# Designing a minibinder for the ribosomal silencing factor RsfS

This site on RsfS from Bacteroidota poses a problem of mixed chemistry. Aromatic and aliphatic side chains lie among acidic ones, so a binder must cover greasy surface while leaving nearby charges either solvated or paired. The starting design is an 86-residue helical minibinder.

Target sequence: MDKNKSSELSTRLSEVVVYGMQEKKANEIVRLDLRNINSSVSDYFVICHADSHIQAHAIAKSVEDEVYKAFGQDPQFKEGQGTGEWLILDFVDVVVHIFKKEQRTLYAIEDLWGDAQIQDFQSA

Starting binder: LSLRVLHRLISLLITQIFRKLLRKRGEYNPEKVEEVKRIFQSLPPDTSIEEFIEVMKETYRSYGLSEEEIAEAVAFFRERLSRVLQ

Predicted complex (target, then binder):
């Protein structure tokens, strides 16, 4: 697949992820653009946090539903469903991270990728 | 960062690097990625960073990655991890 066309598809996927997060009023939605990092593992990480385990699961469900509606694609991997502290929905080129608020700072994944270009999105 | 927090971050990073290497070779297989994920998630909570690196090398080797690919993967891993180890 053409690199520019593949990048356009992952950009559109990341935008649908953001929309799914907004539908459930996710907090502090951030997209990390990893495409400029040499040998990077994905194109985008999309990160938010929830106020409760229930909201975290609701956000994850919304993201899954919206990505499926737009692309017919389910996550290739899902993690963290049992605890709701750090949910991962892995669409390969776009990886979704949904944290309980306290866990977001603790795990420091944004620092791990601190040279990424960052875009903030409004919750509502 | 505690060792438990680092454990989960490290396991995720090693698994994602492995997937990238398989995709680059045209050999992507979600089942192999899941196997690698389980290997690293199952390591003891007090596993050191250097122990993680040795398991990473052995694991990548067992899946047929070359010594050059492994050296580059380890260098990338160390560089990323250095950003949270201050």
């Amino acid at each position: 697949m053409d690199k520019n066309k593949s990048s356009e598809l992952s950009t559109r996927l990341s935008e649908v992820v953001v929309y799914g997060m907004q539908e459930k009023k996710a907090n502090e939605i951030v997209r990390l653009d990893l495409r400029n990092i040499n040998s990077s593992v994905s194109d985008y990480f999309v990160i938010c946090h929830a106020d409760s385990h229930i909201q975290a699961h609701a956000i994850a469900k919304s993201v899954e539903d919206e990505v499926y509606k737009a692309f017919g694609q389910d996550p290739q991997f899902k993690e963290g469903q049992g605890t709701g502290e750090w949910l991962i929905l892995d669409f390969v080129d776009v990886v979704v991270h949904i944290f309980k608020k306290e866990q977001r700072t603790l795990y420091a994944i944004e620092d791990l990728w601190g040279d990424a270009q960052i875009q903030d999105f409004q919750s509502a | 960062l505690s060792l438990r927090v680092l454990h989960r971050l490290i396991s995720l990073l090693i698994t994602q690097i492995f997937r990238k290497l398989l995709r680059k070779r045209g050999e992507y297989n979600p089942e192999k990625v899941e196997e690698v994920k389980r290997i690293f998630q199952s390591l003891p909570p007090d596993t050191s960073i250097e122990e993680f690196i040795e398991v990473m090398k052995e694991t990548y080797r067992s899946y047929g990655l070359s010594e050059e690919e492994i050296a580059e993967a380890v260098a990338f891993f160390r560089e990323r991890l250095s950003r949270v180890l201050q």

Every structure and outcome here is a computed prediction, and no binding has been measured.

Binder helix 1 runs across the site, from target Tyr107 and Trp86 to Val41 and Val92. Helix 2 meets target Gln76, Phe77 and Glu79, while helix 4 lies against target Leu112, Trp113 and Asp115. Each design edits the binder in the best design so far and is compared with it.

## R8L + L81F

What happens when helices 1 and 4 both become more hydrophobic?

Result: The pair is predicted to destabilize the complex greatly. Binder Arg8 originally lies against target Trp86 and Tyr107 and hydrogen-bonds to the Trp86 backbone, which a leucine side chain cannot do. Binder Leu81 only grazes target Leu112. No reliable pose emerges, so the new contacts are unknown.

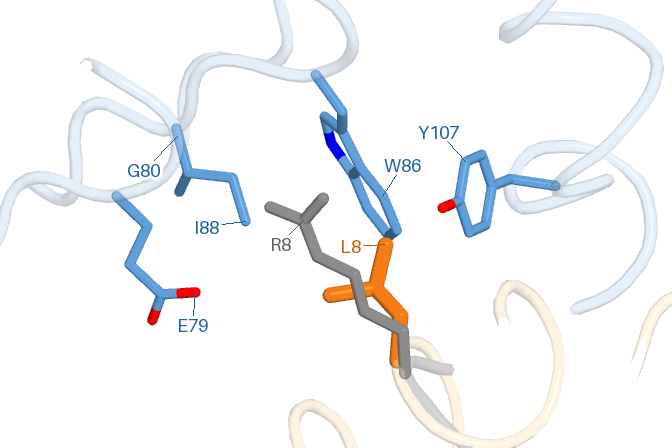
R8L, overlaid on the earlier pose near target Trp86 and Tyr107, with the old side chain gray, the new one orange and target residues blue. In every panel, a dashed line is a polar contact in that particular model; the text counts only contacts that most of the models share.

## L9I + R83E

How does a leucine isomer fare alongside a charge reversal?

Result: A large destabilization is predicted. The binding mode becomes uncertain. Binder Leu9 starts against target Leu112, and binder Arg83 forms a salt bridge with target Asp115. Glutamate would put like charges together, a plausible but unproven cause.

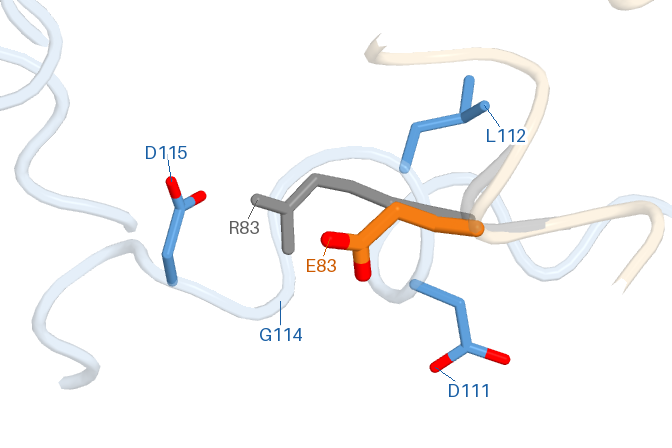
R83E near target Leu112 and Asp115.

## V5A + R80K

What follows from trimming a valine and exchanging one base for another?

Result: These edits are predicted to destabilize the complex severely. The binder has no dependable placement. Alanine offers less surface than binder Val5 presents to target Leu106 and Tyr107. Lysine keeps the charge that binder Arg80 pairs with target Asp115, but lacks its flat guanidinium group, which may suit the neighboring target Trp113.

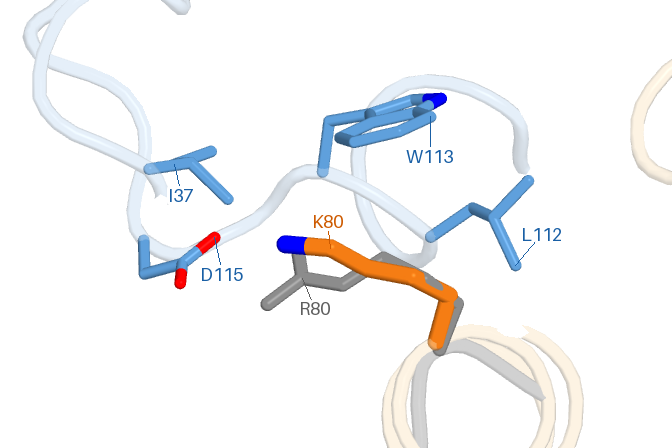
R80K, overlaid on the earlier pose near target Leu112, Trp113 and Asp115.

## L9I + R23Q + L81F

What if two hydrophobic swaps accompany the removal of a charge?

Result: The combination is predicted to be strongly destabilizing. Glutamine cannot reproduce the salt bridge from binder Arg23 to target Asp93, and the other edits reshape side chains near target Leu112. Without a trustworthy pose, the cause stays open.

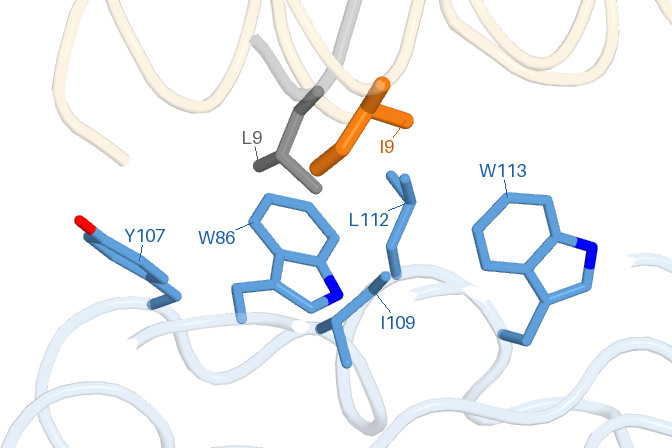
L9I near target Tyr107, Leu112 and Trp113.

## L9Y + K20N + Q41K

How does the complex respond to a ring at position 9 and a relocated lysine?

Result: It is predicted to be far less stable. Binder Tyr9 still touches target Leu112, Asn20 hydrogen-bonds to the target Ser40 backbone, and Lys41 gains a salt bridge with target Glu79. However, binder Val5, Arg8 and Leu12 lose target Leu106, Tyr107 and Trp86, respectively. The bulkier ring may displace helix 1.

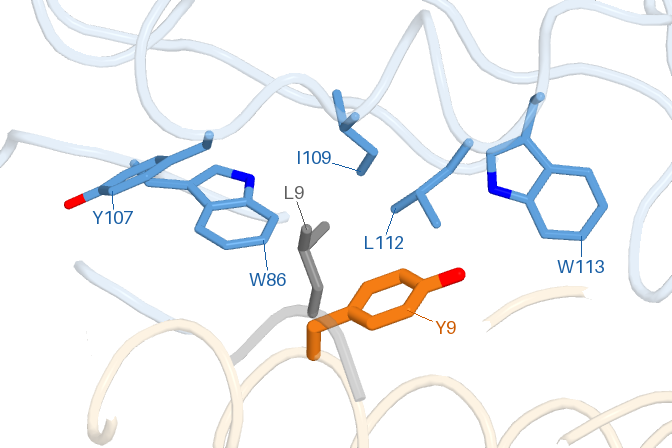
L9Y near target Tyr107, Leu112 and Trp113.

## L9T + R19H + P30G

What do three smaller side chains do?

Result: They are predicted to destabilize the complex. Binder Thr9 trades leucine's contact with target Leu112 for a hydrogen bond to the target Tyr107 backbone. Binder His19 stays against target Val92 but loses arginine's salt bridge to target Asp90, and Gly30 only skims target Gln76, where proline rested. The new polar contact apparently cannot repay these losses.

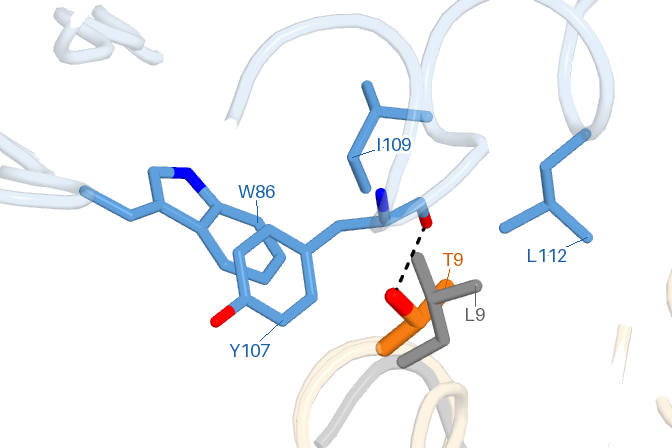
L9T near target Tyr107 and Leu112.

## R8Y + R19W

Can aromatic rings stand in for two helix 1 arginines?

Result: The exchange is predicted to destabilize the complex sharply. No credible pose remains. Binder Arg8 normally hydrogen-bonds to the target Trp86 backbone, and Arg19 pairs with target Asp90. Tryptophan cannot supply that charge, and either ring may fit poorly where a flexible chain lay.

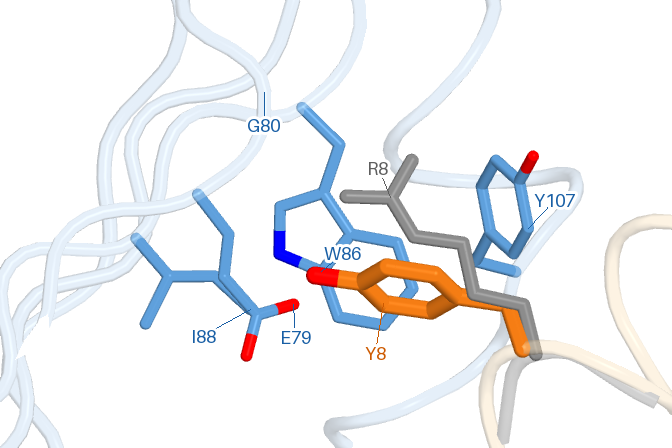
R8Y, overlaid on the earlier pose near target Trp86 and Tyr107.

## R23G + R80T + R83Y

What is the effect of replacing three arginines with neutral residues?

Result: A major loss of stability is predicted. The new arrangement is unresolved, but none of the replacements can form the original salt bridges, from binder Arg23 to target Asp93 and from Arg80 and Arg83 to target Asp115. Glycine may also weaken helix 1.

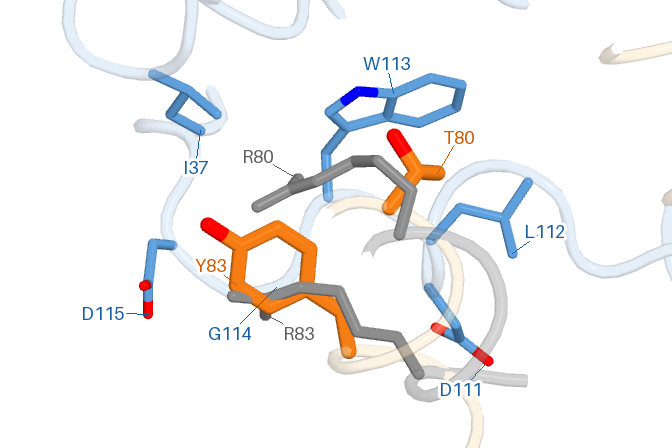
R80T and R83Y near target Leu112, Trp113 and Asp115.

## L9K + Q16R + E34L

How does a more positively charged binder fare?

Result: This design is predicted to destabilize the complex greatly. Binder Arg16 leaves glutamine's partner, target Val41, to bond with target Ser42 and Asp90. Binder Lys9 abandons target Leu112 for Tyr107, Leu12 loses target Ile88, and Leu34 touches target Phe77 as glutamate did. Lost hydrophobic packing probably outweighs the added polar bonds.

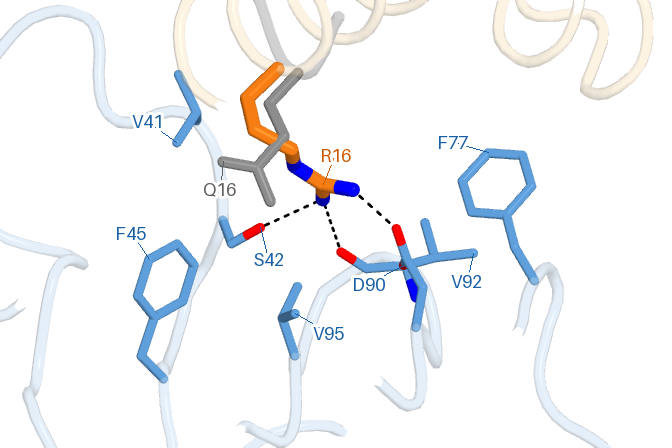
Q16R near target Val41, Ser42 and Asp90.

## R8E + L12H + Q16L

What happens when polarity is rearranged along helix 1?

Result: The three edits are predicted to stabilize the complex, and they are carried forward in the new best design so far. Binder Leu16 keeps glutamine's contact with target Val41 and adds Phe45, a good chemical match for a nonpolar chain. Binder Glu8 gives up target Trp86 and hydrogen-bonds to Tyr107, while His12 keeps target Trp86 but loses Ile88. Binder Arg19 gains hydrogen bonds to target Ser42 and the Val92 backbone. No single edit can take the credit.

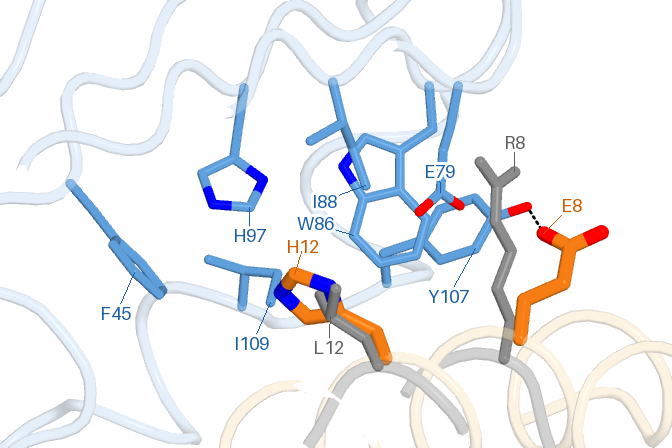
L12H and R8E near target Trp86, Ile88 and Tyr107.

## H12F + R80M + R83E

What comes of a nonpolar ring at position 12 and two arginine swaps in helix 4?

Result: The set is predicted to be highly destabilizing. It yields no convincing pose. Both binder salt bridges to target Asp115 become impossible, as does Arg80's hydrogen bond to the target Leu112 backbone. That could mask any effect of replacing binder His12 beside target Trp86.

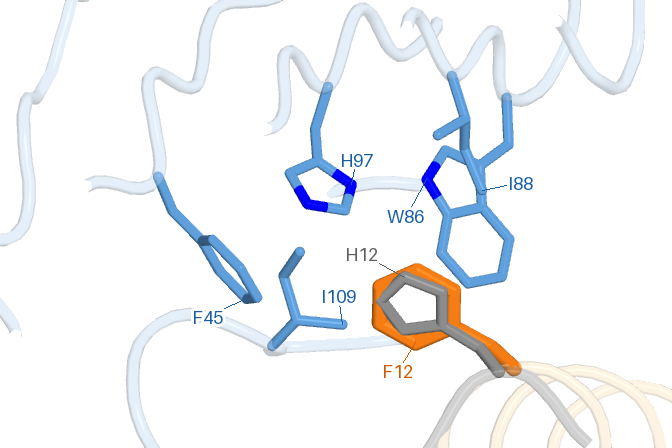
H12F near target Phe45, Trp86 and Ile88.

## L1M + R19K + Y63K

How do two lysines and an N-terminal methionine affect the complex?

Result: Together they are predicted to destabilize it. Binder Lys19 keeps the bonds to target Asp90 and the Val92 backbone, but loses the Ser42 hydrogen bond and Val92 packing. Arginine's broader head may serve several partners better. Binder Met1 touches the target only lightly, and position 63 in helix 3 has no consistent contact before or after.

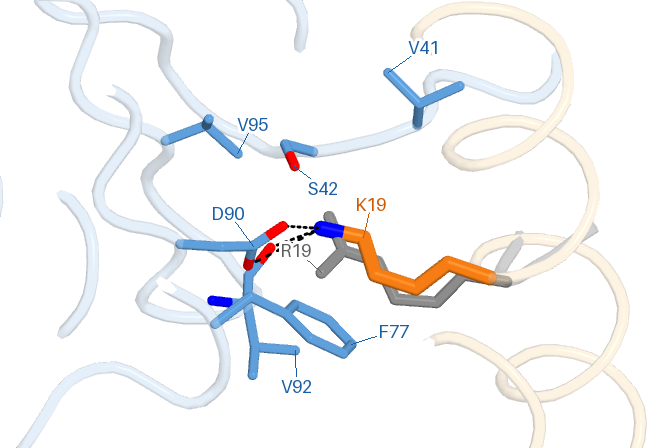
R19K near target Ser42, Asp90 and Val92.

## K20R + E34K

What does a basic swap do alongside a charge reversal in helix 2?

Result: Predicted stability is essentially unchanged, and the edits are not kept. Like lysine, binder Arg20 lies against target Ser39 and Val41 and hydrogen-bonds to the Ser39 backbone. Binder Lys34 preserves the contact with target Phe77, which may depend more on the carbon chain than on its charge.

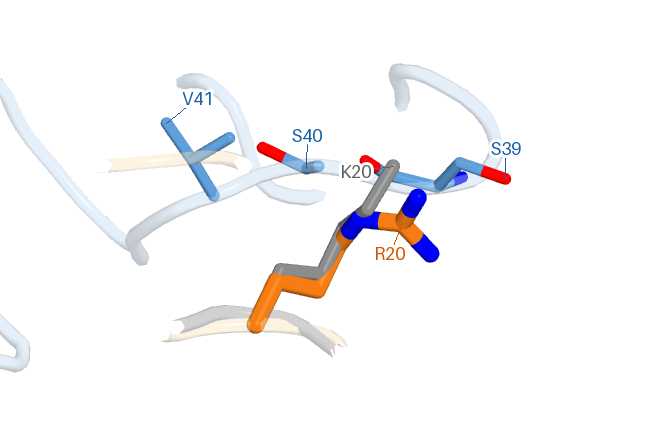
K20R near target Ser39, Ser40 and Val41.

## E8K + R80L

What if position 8 turns positive and position 80 turns hydrophobic?

Result: The predicted destabilization is large. Binder Leu80 retains target Trp113 but loses Leu112 and the Asp115 salt bridge. Binder Lys8 shifts from target Tyr107 to Trp86, and Arg4 loses its bonds to target Glu85 and Tyr107. Both helices thus shed polar contacts, and either loss could contribute.

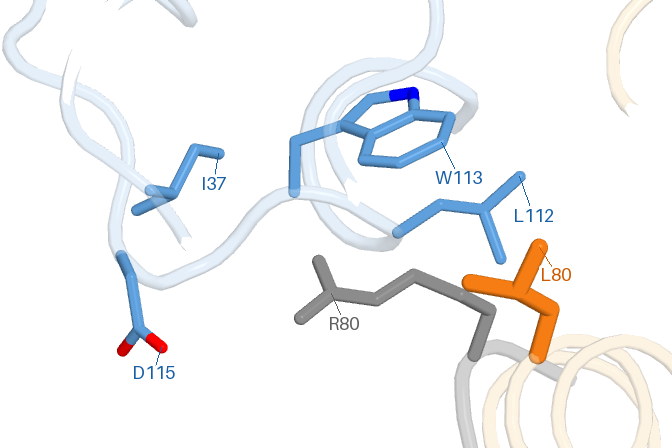
R80L near target Leu112, Trp113 and Asp115.

## E8G + K20R

How does removing the side chain at position 8 combine with arginine at 20?

Result: The pair is predicted to leave stability about the same and is not adopted. Binder Arg20 again reproduces lysine's contacts. Binder Gly8 and Arg4 both lack the earlier hydrogen bonds to target Tyr107, suggesting that those bonds are dispensable here.

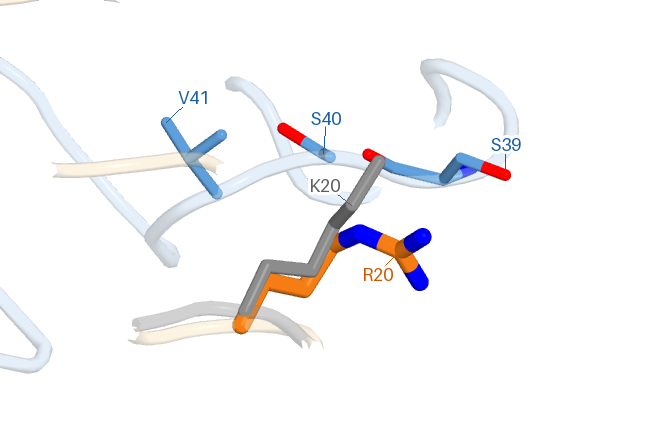
K20R beside target Ser39 and Val41.

## L1M + Y28D

What follows from editing the N-terminus and the loop after helix 1?

Result: These edits are predicted to stabilize the complex and join the best design so far. Binder Asp28 loses tyrosine's packing and hydrogen bond with target Gln76. Binder Arg19 now bonds to Gln76, giving up its hydrogen bonds to target Ser42 and Val92. Binder Met1 brushes target Leu106, as leucine did, plus Tyr107 and Ala108. The contacts do not clearly explain the gain.

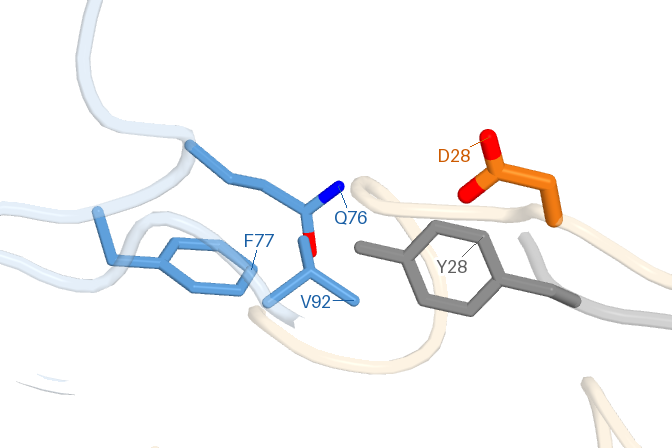
Y28D near target Gln76, Phe77 and Val92.

## E8D + L16M + R80N

How do two shorter polar side chains and a methionine fare?

Result: They are predicted to destabilize the complex severely. Binder Asp8 keeps the hydrogen bond to target Tyr107, and Met16 trades target Phe45 for Phe77, which binder Val33 and Glu34 release. Binder Asn80 scarcely reaches target Leu112 and Trp113 and has no salt bridge to Asp115, a likely contributor.

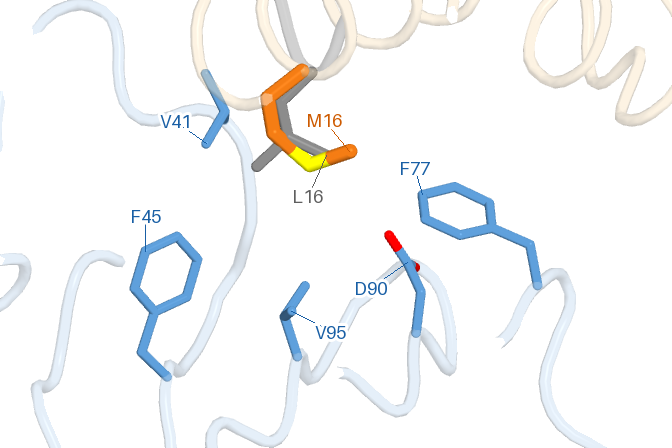
L16M near target Val41, Phe45 and Phe77.

## R4N + R23Y + D28N

What happens when three charged binder residues become neutral?

Result: The complex is predicted to lose stability, so the edits are dropped. Binder Asn4 loses arginine's bonds to target Glu85 and Tyr107. Binder Tyr23 still covers target Val92 but cannot form the Asp93 salt bridge, while Asn28, like aspartate, stays at the fringe of target Gln76. Binder Leu16 also loses target Phe45. Weaker charge pairing and packing may both matter.

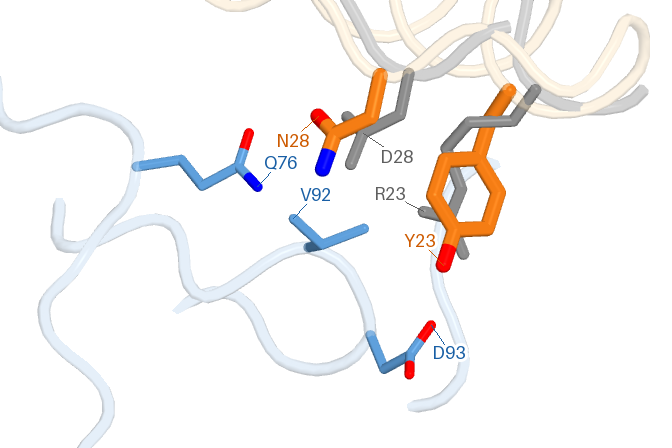
R23Y and D28N near target Gln76, Val92 and Asp93.

## What this target wants from a binder

The overall best design carries L1M + R8E + L12H + Q16L + Y28D. It is predicted to stabilize the complex greatly relative to the start, with a confidently modelled interface.

Final binder: MSLRVLHELISHLITLIFRKLLRKRGEDNPEKVEEVKRIFQSLPPDTSIEEFIEVMKETYRSYGLSEEEIAEAVAFFRERLSRVLQ

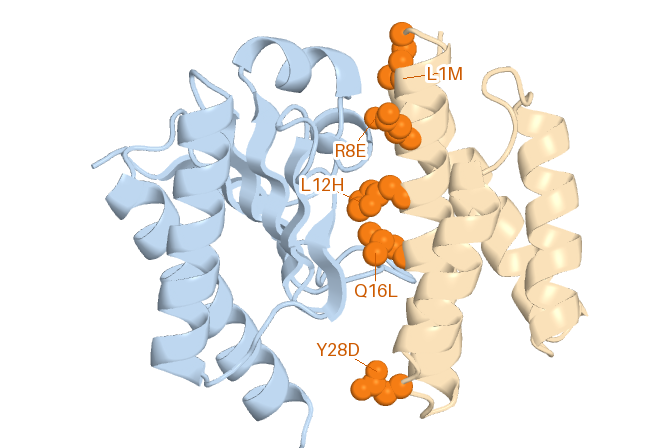
The final complex, with the target pale blue, the binder pale orange and side chains that differ from the start as orange spheres.

The predictions favor hydrophobic packing bordered by positive charges, although grouped edits make each assignment an inference. On binder helix 1, they favor Leu9 and Leu13 against target Leu112, Leu16 against target Val41 and Phe45, and His12 beside target Trp86. Binder Arg4, Arg19 and Arg23 pair with target Glu85, Asp90 and Asp93, respectively. Helix 2 covers target Phe77 and pairs binder Lys37 with target Glu79. On helix 4, binder Arg80 and Arg83 combine packing on target Leu112 with salt bridges to target Asp115.

Binder position 20 appears to accept lysine or arginine, position 34 either charge, position 8 glutamate or glycine, and position 28 a small acid. The predictions argue against replacing binder Leu9, Arg19, Arg23, Arg80 or Arg83, since every design that does so fares worse, and against trading hydrophobic packing for extra polar bonds.